Student: One glutamate on a helix of this target, a bacterial DUF4177 domain-containing protein, draws hydrogen bonds from both CDR1 and CDR3 of the starting nanobody.

The target sequence is: MERFQYSITRHPAESFQEVAYYCTEDGTCALEDVPVDQVTVLEEILNERGRAGWELIQVVFGKNGLLAFWKRPISP

The starting nanobody is: QLQLVESGGGLVQAGGSMRLSCAASGTSGLYRSGWHRQAPGKQRELVAKIVASWTYYDDSVKGRFTISRDNTKNTVYLQMNSLKVEDTAVYYCAALSYLDGPQDYWGQGTQVTVSS

Here is the predicted structure of the unmutated complex.
């Protein structure tokens, strides 16, 4: 009988956005939006966990980001 | 856990060139990574950042420095041309891992010294 371990990772909404933070010499600082493809970020999240042996079960989307649910076989 | 190892630093004359390398170990990629520097007596500052194909440079290095990533070697580079004495600093590689949620990792740093 195959057995599994489970894991949940949290990815806040900020993970799907990137801003460039810069300061002028007079101390004024500003943020600039980075054009980030949200699908590509999600793919990197999935692939990073996949390379570590985790299989995705599901993703739950919310206004503050997402939760990813994973399983991995318990080694014999 | 992500480990970052910088290499390529050293002494160079002003006007010269140098390439820094940052190799990542483990299963994490370098999708979101970059270089920071800290000169003596100053705060650490962002030099260059790469996110997927997008790049950012501090105004002080635009046109002189180029950040790039080689996914097959899991390595990010900083090509530094037309070096100035003001570029003298310890250069740190930084990267974001998503393995257990988003978490930033830093290398130990590599010294770059530009002599006049």

How should I read the trials?

Tutor: That glutamate is the target's E48, with each chain numbered sequentially, so no antibody scheme applies. The structures are predictions, and the binding changes are computed from them, not measured. Each trial makes one swap in the parent, the best nanobody so far.

Student: Estimate whether S97Y improves, impairs or maintains binding.

Tutor: It likely impairs it, by a large predicted margin. In CDR3, S97 hydrogen-bonds to the target's E48. With tyrosine there, no reliable bound arrangement emerges, so there are no new contacts to read. The ring may carry its hydroxyl too far out to make the same bond.

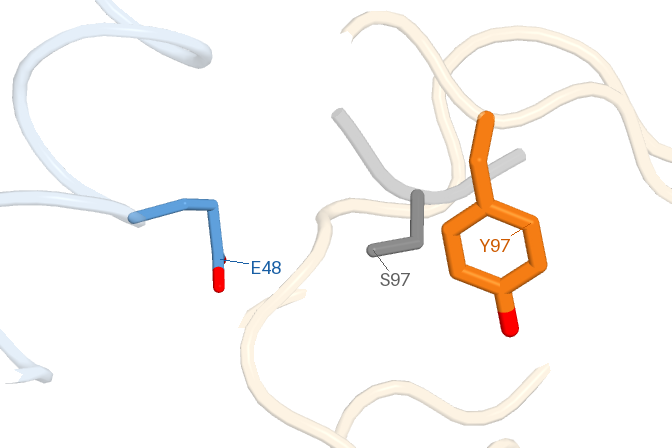
S97Y is shown beside target E48, with the old side chain gray, the new one orange and the target blue. Here and below, any dashes link polar atoms that lie close in one sampled model; the text follows the consensus of the predictions, so the two can differ.

Student: How does K49L look for binding?

Tutor: Unremarkable: predicted binding is about the same, and the parent stays. K49 in CDR2 forms a salt bridge with E18, in a target loop, whereas leucine only grazes the target's A20 and Y22. The nanobody shifts: its R32 also loses a salt bridge to E18, its Y31 leaves target V41, and its V51 gains target V34. The new fit may offset the losses.

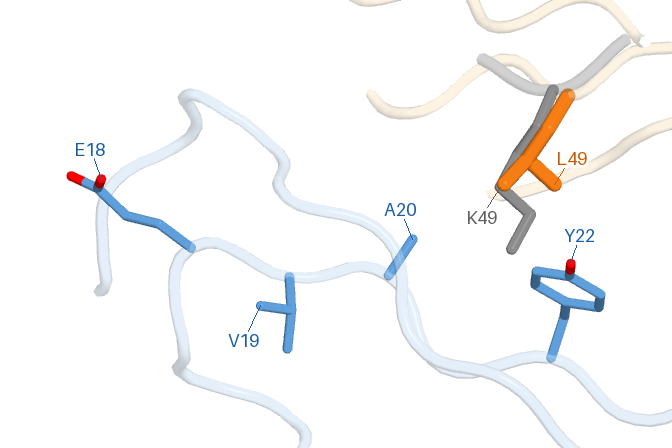
K49L is shown with target E18, V19, A20 and Y22.

Student: Is complex formation favoured or disfavoured by Y98F?

Tutor: Neither, by prediction, so tyrosine stays. Both rings at this CDR3 position lie against E44 and I45 on the target helix, with a backbone hydrogen bond to E48. Elsewhere, the binder's L99 gains a backbone bond to E48 and its W54 loses target A20. The tyrosine hydroxyl appears dispensable.

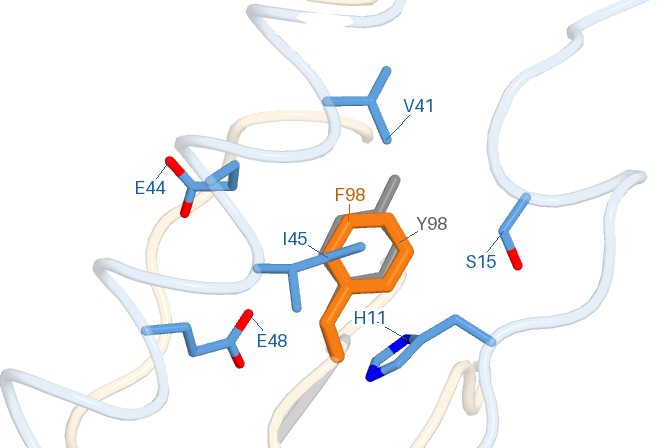
Y98F is shown with target H11, S15, V41, E44, I45 and E48.

Student: If S97A were made, would binding suffer?

Tutor: Yes, it is predicted to suffer badly. Alanine lacks the hydroxyl that bonds to target E48, and the variant cannot be placed with confidence. Since a small replacement fails as well as a bulky one, crowding cannot be the whole explanation. I infer that this position needs a short hydrogen-bond donor.

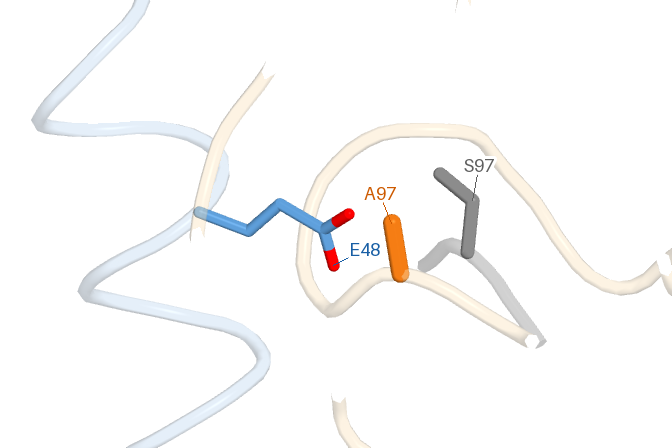
S97A is laid onto the parent's pose beside target E48.

Student: Does G101L make this nanobody a weaker binder?

Tutor: Yes, a far weaker one in the prediction. G101 in CDR3 just brushes the target strand at T9, R10 and H11, and the leucine variant has no dependable docking. There may be no room for a side chain, or the loop may need a backbone shape that glycine adopts more easily.

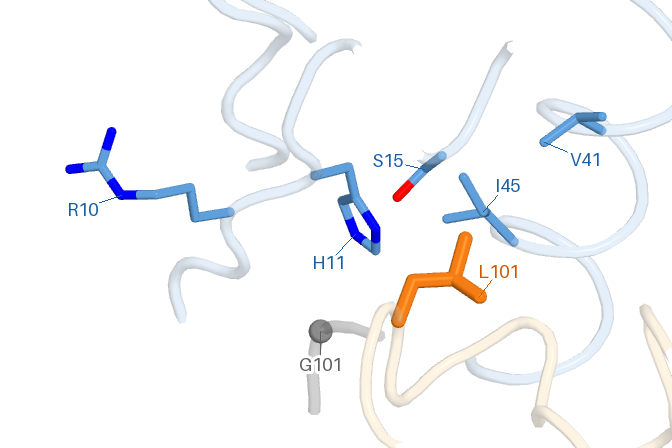
G101L is laid onto the parent's pose with target R10, H11, S15, V41 and I45.

Student: Is Y98I a gain-of-affinity swap?

Tutor: No, predicted affinity drops steeply. The parent's ring rests on target E44 and I45, but with isoleucine the binding mode is unresolved. Phenylalanine is tolerated here, so the likely problem is that a short, branched side chain cannot cover the helix as a flat ring does.

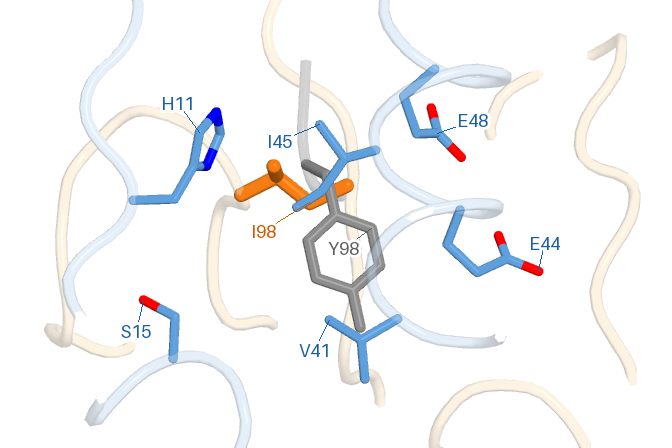
Y98I is shown with target H11, S15, V41, E44, I45 and E48.

Student: Would you expect Y98L to improve, impair or maintain binding?

Tutor: I would expect it to impair binding severely. Again no trustworthy complex replaces the one with a ring against target E44 and I45. Leucine branches farther from the backbone than isoleucine and is also far worse than the parent, which suggests that hydrophobicity without an aromatic surface is insufficient.

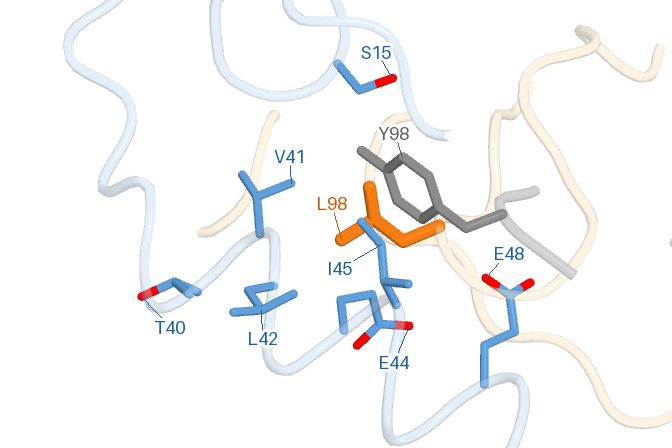
Y98L is laid onto the parent's pose with target S15, T40, V41, L42, E44, I45 and E48.

Student: How does binding look with L99N?

Tutor: Poor; modelled binding deteriorates. L99 in CDR3 lies along the target's E48 and R49, with a backbone hydrogen bond to that arginine. The asparagine variant's placement is uncertain. Both target residues have hydrocarbon stems beneath their charged tips, which probably suit leucine better than a small polar amide.

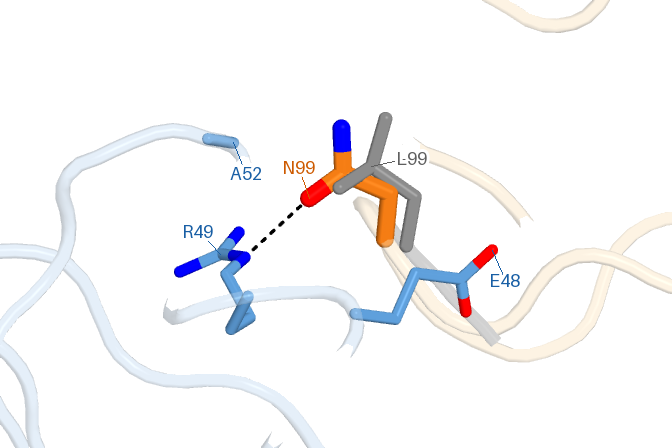
L99N is shown with target E48, R49 and A52.

Student: Does R32F favour or disfavour the complex?

Tutor: The complex is predicted to be disfavoured. R32 in CDR1 presses against target E18 and forms a salt bridge with it, while phenylalanine yields no convincing bound structure. The ring supplies bulk but neither charge nor hydrogen-bond donors, probably a poor match for that acidic loop.

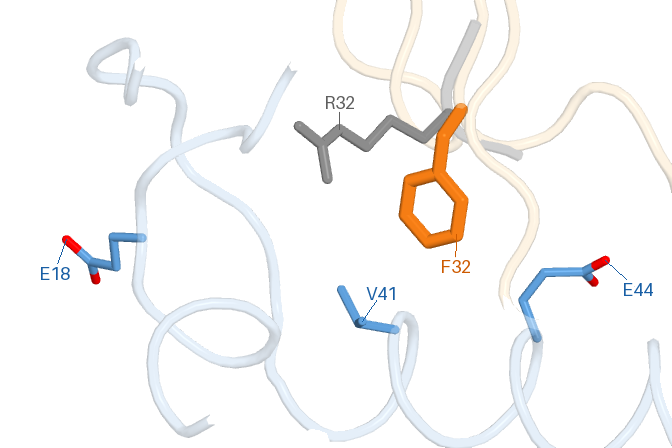
R32F is shown with target E18, V41 and E44.

Student: Would binding suffer if the nanobody carried A52Q?

Tutor: No, predicted binding improves greatly, and this becomes the parent. The alanine in CDR2 has no lasting contact with the target. Glutamine reaches the target's V36, D37 and T40, where a loop leads into the helix, and hydrogen-bonds to the D37 backbone. Its length and amide plausibly supply a new anchor.

Other contacts adjust too. The binder's R32 gains a hydrogen bond to the backbone of target Q17 and its L99 gains a backbone bond to target E48, while its Y31 comes away from target T40 and V41.

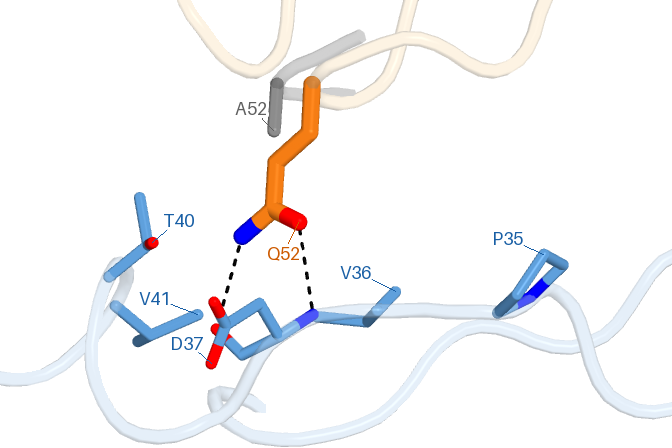
A52Q is shown with target P35, V36, D37, T40 and V41.

Student: What is your estimate for S53D: improved, impaired or maintained binding?

Tutor: Impaired, according to the prediction. Neither serine nor aspartate at this CDR2 position holds a contact with the target, and the binder's Y98 actually gains one with target V41, so the contacts don't explain the decline. Adding negative charge near an acidic target is one possible cause.

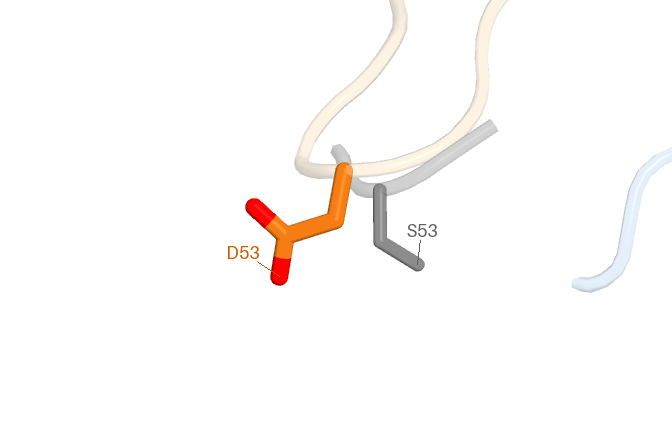
S53D is shown with no target residue close enough to draw.

Student: How does W54R look for binding?

Tutor: Very poor; computed binding deteriorates sharply. W54 in CDR2 covers the target's A20 and V34, whereas arginine merely skims its P35. The binder's L99 also loses its backbone bond to target E48. This nonpolar patch seems to want a broad ring more than a flexible, charged chain.

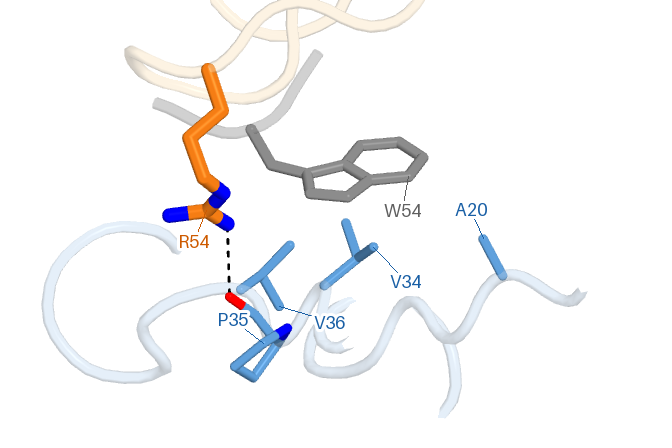
W54R is shown with target A20, V34, P35 and V36.

Student: Is complex formation favoured or disfavoured by Y98W?

Tutor: Favoured in the prediction, so W98 joins Q52 in the parent. Tryptophan keeps the contacts with target E44 and I45 and the backbone bond to E48. It also extends to target S15 and V41 and hydrogen-bonds to E44, while the binder's Y31 gains a hydrogen bond to target R51.

That fits the other swaps here: an aromatic ring seems necessary, and the larger indole adds surface along with an NH that can donate to a glutamate.

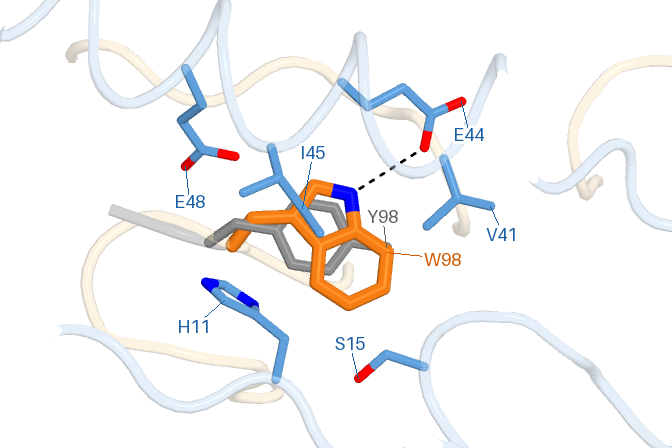
Y98W is shown with target H11, S15, V41, E44, I45 and E48.

Student: If K49R were made, would binding suffer?

Tutor: No, it is expected to hold steady, and the parent keeps lysine. Either side chain forms the salt bridge to target E18. Since leucine is also roughly neutral in the starting design, this binder position appears permissive, even though a salt bridge looks important in a structure.

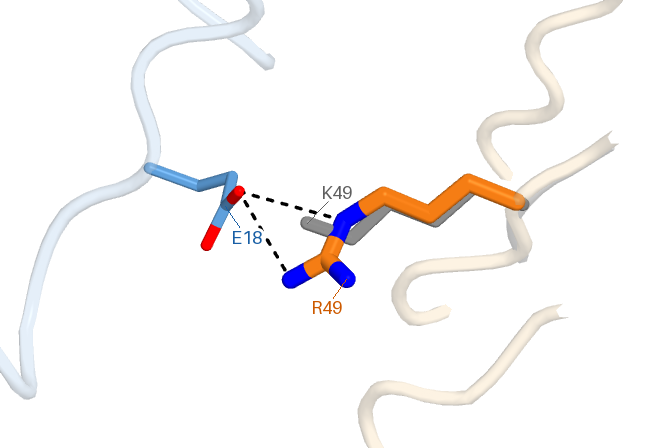
K49R is shown beside target E18.

Student: Does W54R make a weaker binder now that the parent carries W98?

Tutor: Yes, it is predicted to be weaker here too. Tryptophan's contacts with target A20 and V34 give way to glancing ones with V34 and P35, and the binder's Q52 no longer nestles against target D37. The penalty is milder than before, but both trials suggest that arginine covers this patch poorly.

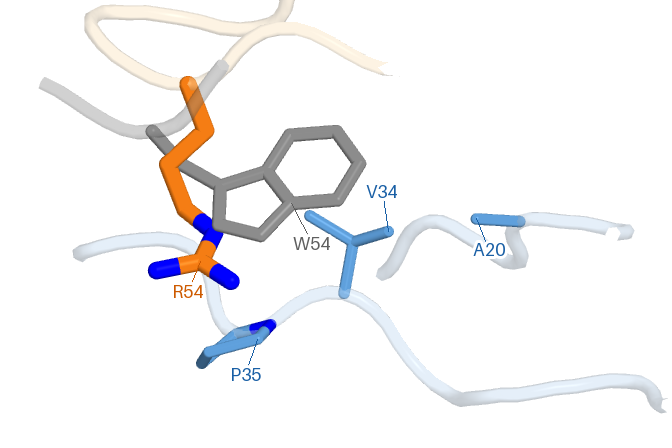
W54R is shown with target A20, V34 and P35.

Student: Is S33P a gain-of-affinity swap?

Tutor: Yes, computed affinity improves, and P33 is carried into the parent. Neither residue at this CDR1 position steadily touches the target. Along the same loop, however, G29 gains a backbone hydrogen bond to target E48, while T27 loses contact with the target's A52. Proline restricts the backbone, so it may act indirectly by holding CDR1 in a useful shape.

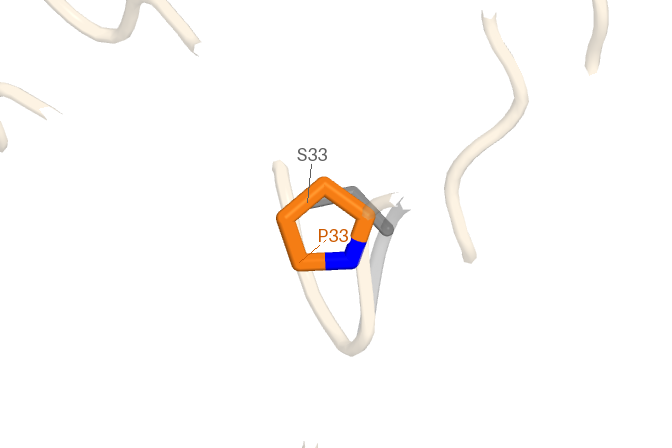
S33P is shown with no target residue near enough to draw.

Student: Does R32N weaken the binder?

Tutor: Yes, modelled binding is weaker. In this parent, R32 hydrogen-bonds to the backbone of target S15 and Q17, besides lying against E18 and pairing with its charge. Asparagine sustains none of that, and the binder's V51 loses E18 too. Together with R32F, this suggests that the position needs arginine's combination of reach and polar bonding.

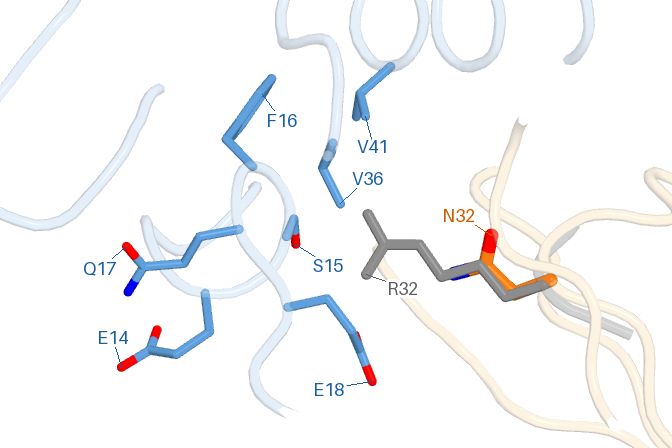
R32N is shown with target E14, S15, F16, Q17, E18, V36 and V41.

Student: Does G29Y bring a gain in affinity?

Tutor: No, it reduces predicted affinity. G29 in CDR1 makes a backbone hydrogen bond to target E48; tyrosine loses it and only brushes target R51. A large side chain probably keeps the loop from approaching the helix in the same way.

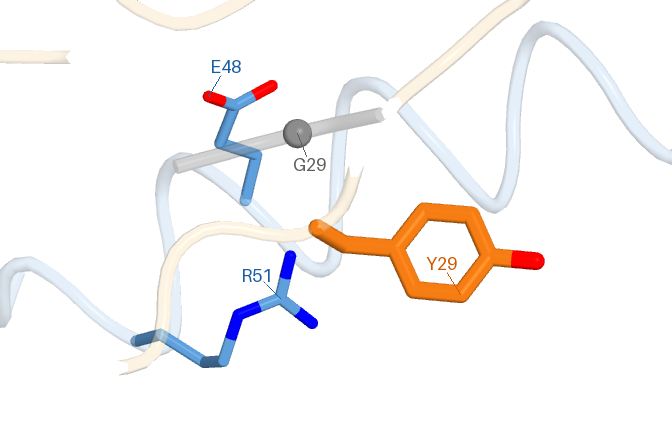
G29Y is shown with target E48 and R51.

Student: Which design ranks highest overall?

Tutor: The one carrying S33P, A52Q and Y98W. Its predicted binding is far better than the starting design's, and its interface is modelled with confidence, though whether it really binds is unknown.

Its sequence is: QLQLVESGGGLVQAGGSMRLSCAASGTSGLYRPGWHRQAPGKQRELVAKIVQSWTYYDDSVKGRFTISRDNTKNTVYLQMNSLKVEDTAVYYCAALSWLDGPQDYWGQGTQVTVSS

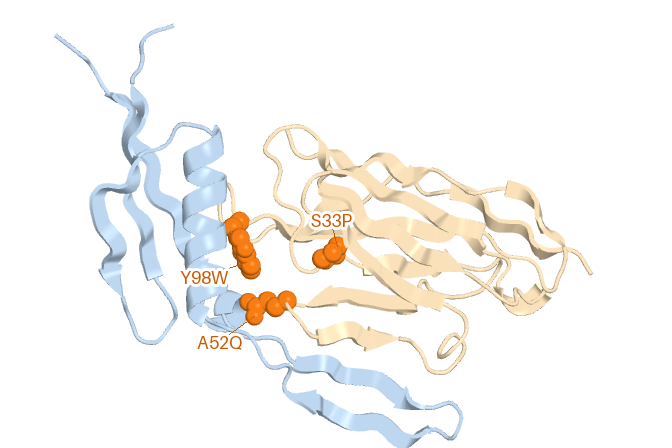
The whole final complex is shown with the target pale blue, the binder pale orange and the side chains changed by S33P, A52Q and Y98W as orange spheres.

Student: So what does this target want from a binder?

Tutor: Along the target helix, the predictions favour hydrogen bonds converging on E48, from the binder's S97 side chain and through backbone bonds at its positions 29, 98 and 99. They favour an aromatic ring at 98, with tryptophan the best of those tried, and leucine at 99.

Beyond the helix, they favour arginine at binder position 32 for the target stretch from S15 to E18, glutamine at 52 to reach the target's D37 backbone, and tryptophan at 54 over the target's A20, V34 and P35. Proline at 33 appears to help from behind the interface, while binder position 49 accepts lysine, arginine or leucine.

In the binder, they argue against bulky replacements for glycines 29 and 101, losing the short hydroxyl at 97, aliphatic side chains at 98, asparagine at 99, phenylalanine or asparagine at 32, aspartate at 53 and arginine at 54.